Scientist: A tryptophan on a strand stands out at this site on bacterial ferrous iron transport protein A. Our binder is an antibody Fv.

The target sequence is MVLPLSHMNPGESARIVWIASDPGFKQHLNNLGVCPQEILTCIQNSPRHSMSAYHIRSLTIALRRESANEIFAEILSSRPN

The starting Fv is VH: EVQLQESGPSLVKPSQTLSLTCSVTGDSITSGFSSWIRKFPGNKLEYMGYIGRSGSTNYHPSLKSRISITRDTSKNQYYLQLNSVTTEDTATYYCARGWLEYWGQGTSVTVSS VL: DIVLTQSPATLSVTPGDSVSLSCRASQSVSELLHWYQQKSHESPRLLIKYATLLDSGIPSRFSGSGSGTDFTLSINSVETEDFGMYFCQQFFSDVYTFGGGTKLEIK

Modelled complex:
Amino acid sequence: MVLPLSHMNPGESARIVWIASDPGFKQHLNNLGVCPQEILTCIQNSPRHSMSAYHIRSLTIALRRESANEIFAEILSSRPN
Amino acid sequence: EVQLQESGPSLVKPSQTLSLTCSVTGDSITSGFSSWIRKFPGNKLEYMGYIGRSGSTNYHPSLKSRISITRDTSKNQYYLQLNSVTTEDTATYYCARGWLEYWGQGTSVTVSS
Amino acid sequence: DIVLTQSPATLSVTPGDSVSLSCRASQSVSELLHWYQQKSHESPRLLIKYATLLDSGIPSRFSGSGSGTDFTLSINSVETEDFGMYFCQQFFSDVYTFGGGTKLEIK
């Protein structure tokens, strides 16, 4: 299942498939190491769901929901079926 | 509830610039993509381009030389300019937002002398 | 550009029939494909998101399937309000494209 990062619950992991952000934000995400095929884990959603924290590689990053809505990832189970 | 409404002329002469406005209520235009799409006679849809959250634009390559999409965030409006129109630009023009979940009613534009 | 080819171009059916509409992409679009319905004199209406997810308020007789290059919209027991145009649309590339459409009409 491929969904926006904004649909992730804490503890879920996903592999980035496509970043549909406009060129300005796509460049910013690339600078953070947020790229297709990278795996990230949702750590926490803010109480109002306006921000979410993700673990990617050795970093923790925060994304606004608007940015998370534009990053598409395949949700990983503990064992993909 | 997000609502979109196109406005502008219904008739434009060849070689002139087509200018349309999309007025958005119920959501900020800085929260997602703001797109223009057109439907030709014969029911063919063409995605023309967008202005993204950062203000960066992306245009269909066939239109890149003559299209401009801009916005005014204080009015919550975004705009289409299409230069040097021909009769082949006759279409119904739609504004749409996000992953095209929200569409305006469409506005019919005829290019004719 | 990623070309989306919809087939058939026209599908004539009687209310109550079940139908499937095809959309084939010239290269993989993963699951980043939406389905739209457009009735005469109306704006397009989103039906299916991300290939398989029903949009809010869409009747359960609609379903989507597929991934990669081959996608199907299915309507189980067509109703009279379902006649109209159906389009697929991809956003996996920098240039978003629509399919040519399938017209669903009454027999």

Colleague: Every structure and binding outcome here is computed, not measured. H: and L: mark the heavy and light chains, each numbered sequentially, and unprefixed residues are the target's. That tryptophan is W18. Each round mutates the baseline, the best design so far.

Scientist: The first round is L:S93→R in CDR-L3, where serine only grazes W18. What happens?

Colleague: It is predicted to improve binding and becomes the baseline. The arginine finds no steady partner, and although H:S54 settles against D22, the contacts don't clearly explain the gain.

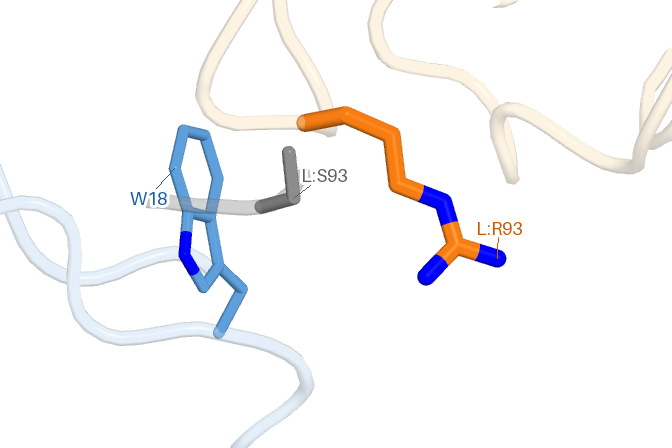
L:S93→R beside W18, with the old side chain gray, the new one orange and target residues blue. Only one of the repeated predictions is pictured each time, with dashes for its possible hydrogen bonds; a bond that most other predictions lack is treated as absent in the text.

Scientist: And swapping that unpartnered arginine, L:R93→N?

Colleague: That is predicted to impair binding, so arginine stays. Asparagine just brushes W18, and H:R53 loses its backbone hydrogen bond to D22. Length or charge may matter indirectly here.

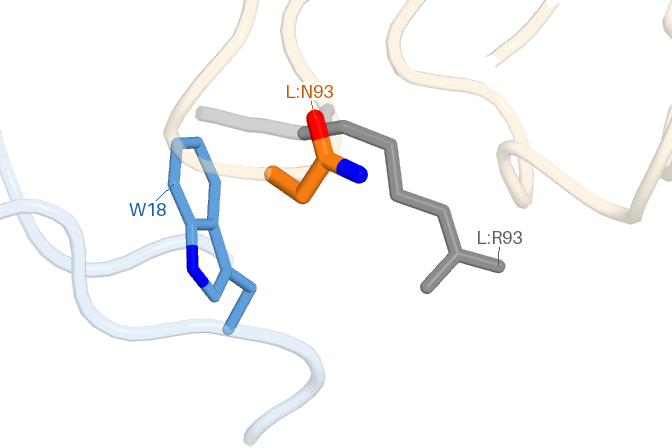
L:R93→N beside W18.

Scientist: In CDR-H3, H:W99 lies against A20, E70 and F72 and hydrogen-bonds to the N69 backbone. What about H:W99→Q?

Colleague: Predicted binding is greatly impaired. Glutamine keeps only the F72 contact. It can donate hydrogen bonds, but apparently cannot replace a broad ring spanning the patch.

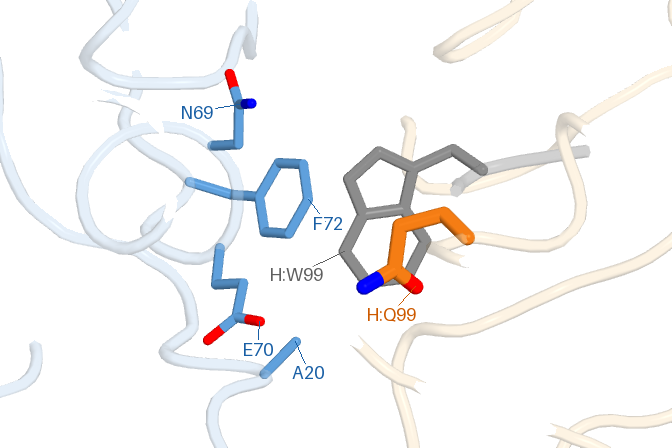
H:W99→Q with A20, N69, E70 and F72.

Scientist: H:F33 in CDR-H1 rests against E70 in this baseline. How does H:F33→K fare?

Colleague: The mutation is predicted to improve binding and is carried forward. Lysine hydrogen-bonds to the A20 backbone, and H:R53 gains contact with F25. An amine probably suits this acidic neighbourhood better than a nonpolar ring.

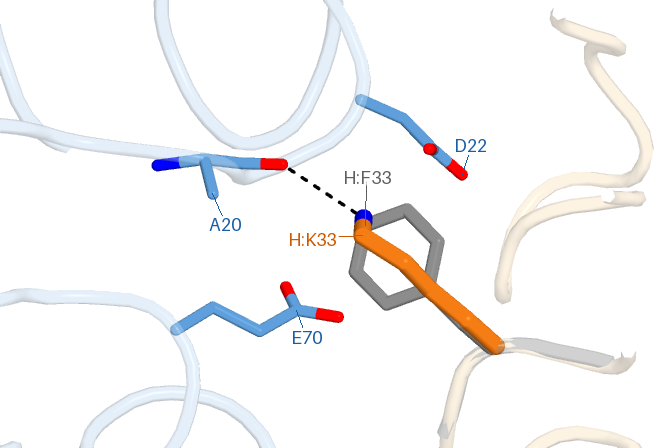
H:F33→K with A20, D22 and E70.

Scientist: L:Y50 in CDR-L2 covers L3, P4 and F72. What does L:Y50→N do?

Colleague: It is predicted to impair binding severely. Asparagine only skims V2, P4 and F72, and H:W99 loses its bond to N69. A short polar group likely leaves this hydrophobic surface poorly covered.

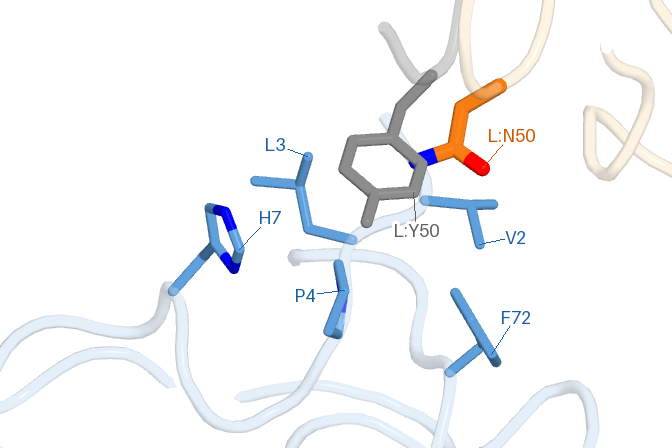
L:Y50→N with V2, L3, P4, H7 and F72.

Scientist: In CDR-H2, H:S56 hydrogen-bonds to D22. Suppose we take H:S56→G?

Colleague: Expected binding is much impaired. Glycine hardly reaches D22, and H:S54 no longer sits snugly against it. Losing the side chain may both uncover the aspartate and loosen the loop.

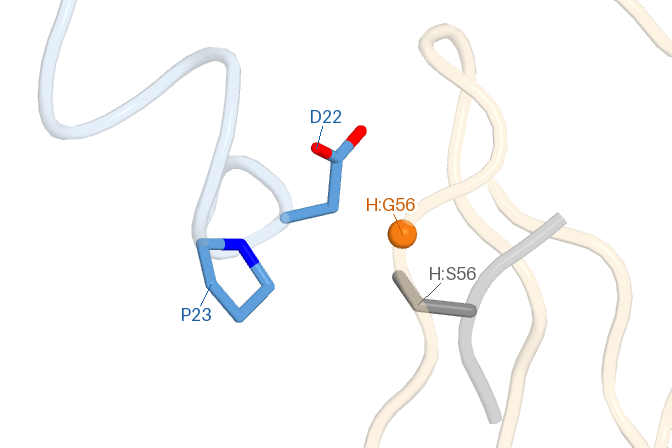
H:S56→G with D22 and P23.

Scientist: H:R53 touches F25, E66 and E70, forms a salt bridge with E70, and bonds to D22 through its backbone. And H:R53→H?

Colleague: The prediction is impaired binding. Histidine retains the D22 and F25 contacts but loses both glutamates. H:K33 picks up a bridge to E70, which seemingly doesn't replace arginine's reach and charge.

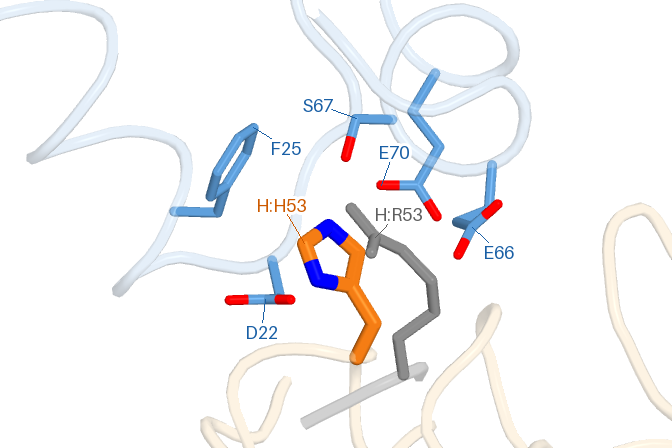
H:R53→H with D22, F25, E66, S67 and E70.

Scientist: Back to H:S56 and its hydrogen bond with D22. What about H:S56→D?

Colleague: Predicted binding is about unchanged, so serine stays. Aspartate leans on D22 without that bond, while H:R53 and H:S54 lose their backbone bonds to it. That tolerance is surprising beside another acid, and suggests that having a side chain matters more than the hydroxyl.

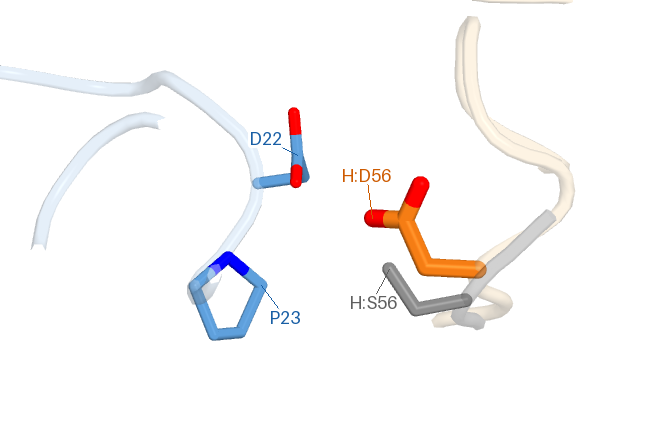
H:S56→D with D22 and P23.

Scientist: L:F91 in CDR-L3 sits against F72. How does L:F91→M do?

Colleague: A large impairment of binding is predicted. Methionine still meets F72, but the neighbouring L:F92 loses W18. The rigid ring may hold this loop in shape as a flexible side chain cannot.

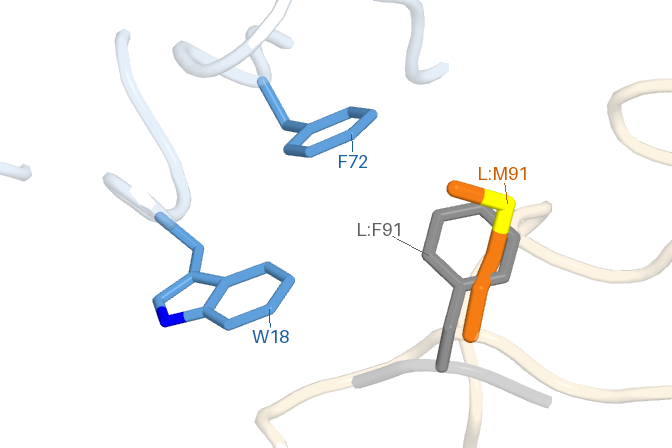
L:F91→M with W18 and F72.

Scientist: Take H:R53 again, with its contacts to D22, F25, E66 and E70. What follows from H:R53→S?

Colleague: It is predicted to impair binding. Serine keeps the backbone bond to D22 and adds a side-chain bond, but abandons the rest. As with histidine, the lost reach to the glutamates is the likely cost.

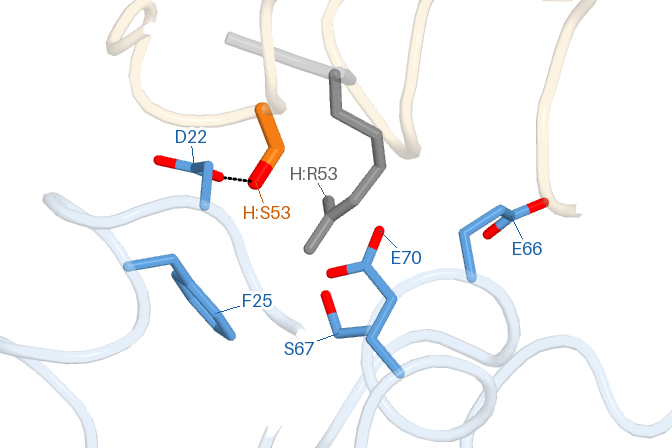
H:R53→S with D22, F25, E66, S67 and E70.

Scientist: What about L:Y50→L, replacing the ring over L3, P4 and F72?

Colleague: Binding is sharply impaired in the prediction. Leucine touches F72 but misses L3 and P4. Being hydrophobic seems insufficient without tyrosine's length and flat face.

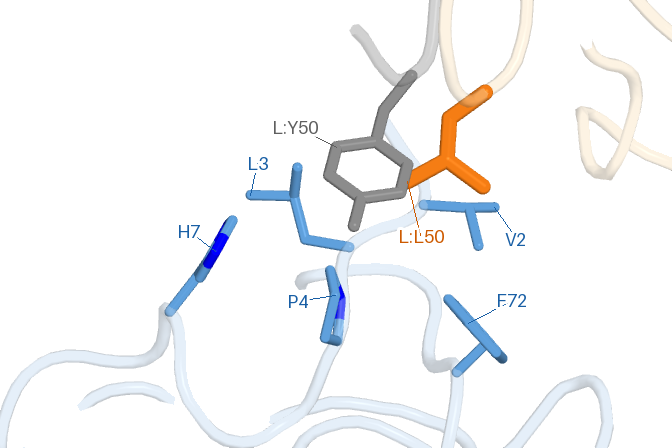
L:Y50→L with V2, L3, P4, H7 and F72.

Scientist: H:W99 now touches W18 as well as A20, N69, E70 and F72. How does H:W99→Q fare on this baseline, with H:K33 present?

Colleague: Again it is predicted to impair binding, though less heavily. Glutamine once more holds only F72. H:K33 moves against A20, which might cushion the loss.

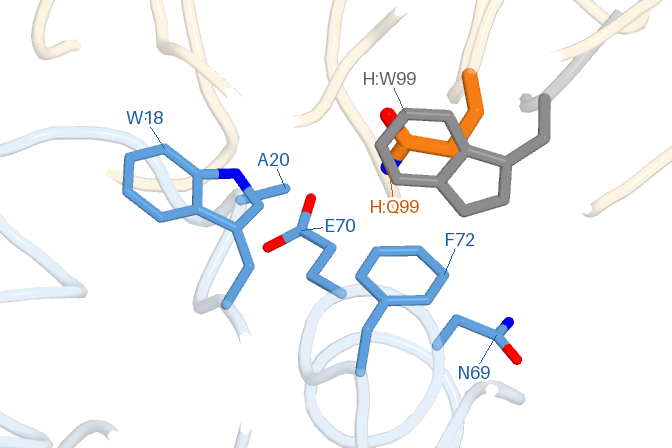
H:W99→Q with W18, A20, N69, E70 and F72.

Scientist: In CDR-L1, L:L32 contacts W18 and F72. What comes of L:L32→W?

Colleague: The mutation is predicted to impair binding badly. Tryptophan keeps both and adds V2, but H:R53 loses E66 and E70, salt bridge included, and H:D27 comes near the like-charged E66. The extra bulk probably shifts the whole Fv.

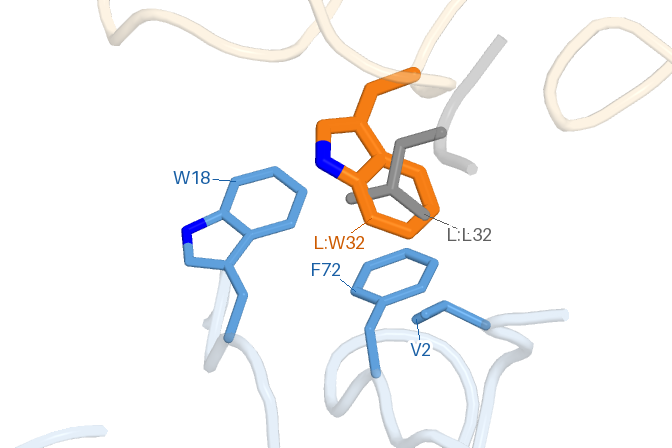
L:L32→W with V2, W18 and F72.

Scientist: Nearby, L:S30 makes only glancing contact with V2 and V17. And L:S30→V?

Colleague: This is predicted to improve binding and joins the baseline. Valine nestles against V2, plausibly a better match for that nonpolar residue. Elsewhere H:K33 gains a salt bridge to E70, while H:R53 lets go of F25 and L:Y50 of F72.

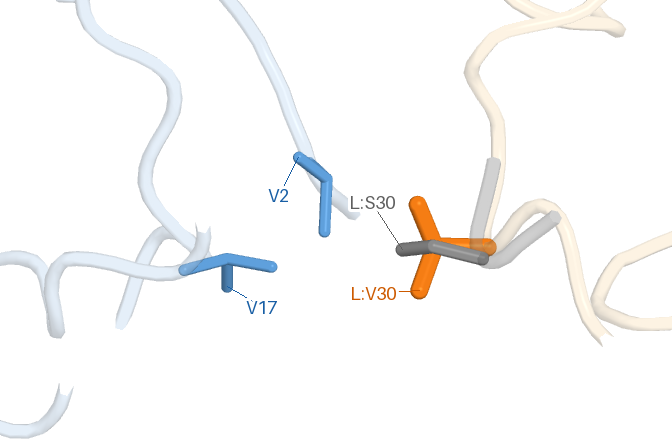
L:S30→V with V2 and V17.

Scientist: H:S54 lies against D22, hydrogen-bonding through both backbone and side chain. What does H:S54→N change?

Colleague: Predicted binding holds about level, and serine is kept. Asparagine loses only the side-chain bond, and a new backbone bond from H:G55 to D22 may compensate.

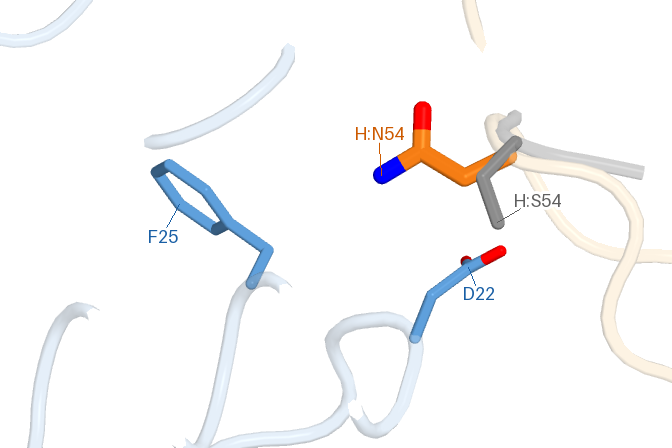
H:S54→N with D22 and F25.

Scientist: L:Y50 now rests on L3 and P4. How about L:Y50→R?

Colleague: It is predicted to impair binding. Arginine reaches P4 and F72 but not L3, and H:W99 loses W18 and its N69 bond. Every replacement tried here gives up L3, which suggests that contact matters.

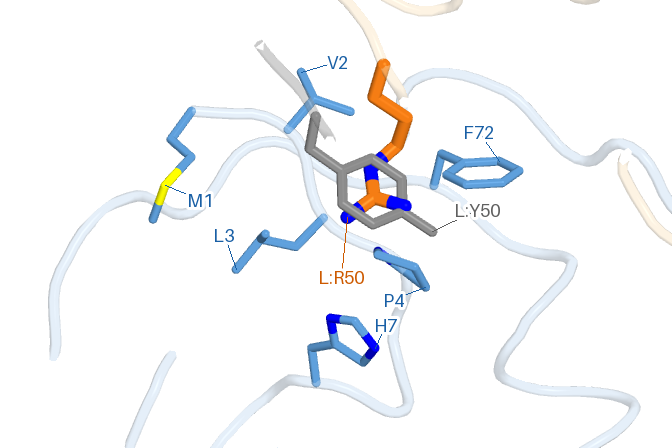
L:Y50→R with M1, V2, L3, P4, H7 and F72.

Scientist: H:G55 scarcely touches D22. What happens with H:G55→L?

Colleague: Binding is expected to stay much the same, so glycine remains. Leucine is equally distant from D22 and probably points away from the interface, though H:R53 loses some contact with E70.

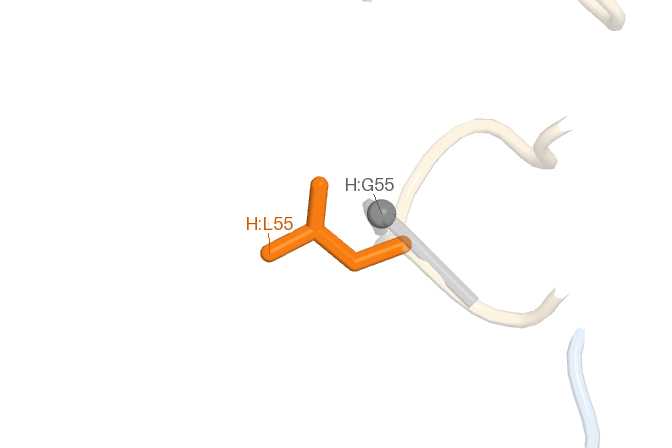
H:G55→L, with no target residue close enough to be drawn.

Scientist: Which design is best overall?

Colleague: The one carrying L:S93→R, H:F33→K and L:S30→V. It is predicted to improve binding greatly over the start, and its modelled interface is confident. L:R93 now lies against W18.

Its sequence is VH: EVQLQESGPSLVKPSQTLSLTCSVTGDSITSGKSSWIRKFPGNKLEYMGYIGRSGSTNYHPSLKSRISITRDTSKNQYYLQLNSVTTEDTATYYCARGWLEYWGQGTSVTVSS VL: DIVLTQSPATLSVTPGDSVSLSCRASQSVVELLHWYQQKSHESPRLLIKYATLLDSGIPSRFSGSGSGTDFTLSINSVETEDFGMYFCQQFFRDVYTFGGGTKLEIK

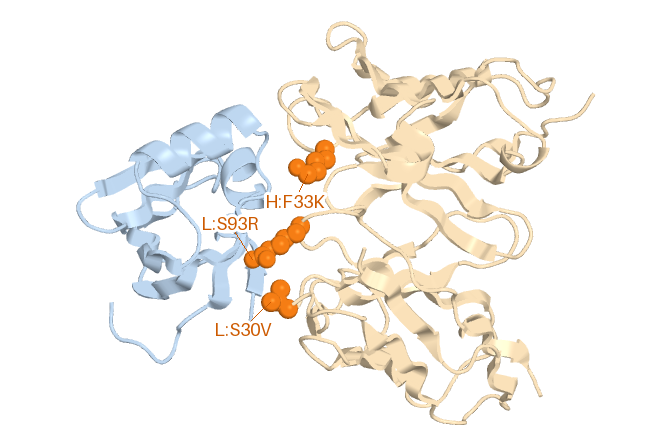
The final complex, with the target pale blue, the binder pale orange and side chains that differ from the start as orange spheres.

Scientist: So what does this target want from a binder?

Colleague: The predictions favor aromatic cover for its hydrophobic face: tryptophan at H:99 across W18, A20 and F72, tyrosine at L:50 over L3 and P4, and phenylalanine at L:91 against F72. Moderate nonpolar side chains fit alongside, leucine at L:32 and valine at L:30.

Near E66 and E70 they favor long, positive side chains, H:R53 and H:K33. Arginine is also preferred at L:93, for less clear reasons. Around D22 they favor small polar residues at H:54 and H:56, with some latitude, while H:55 tolerates leucine.

The changes to avoid, by these predictions, are replacing those three aromatics, shortening H:R53, stripping H:56 to glycine and crowding L:32 with a large ring.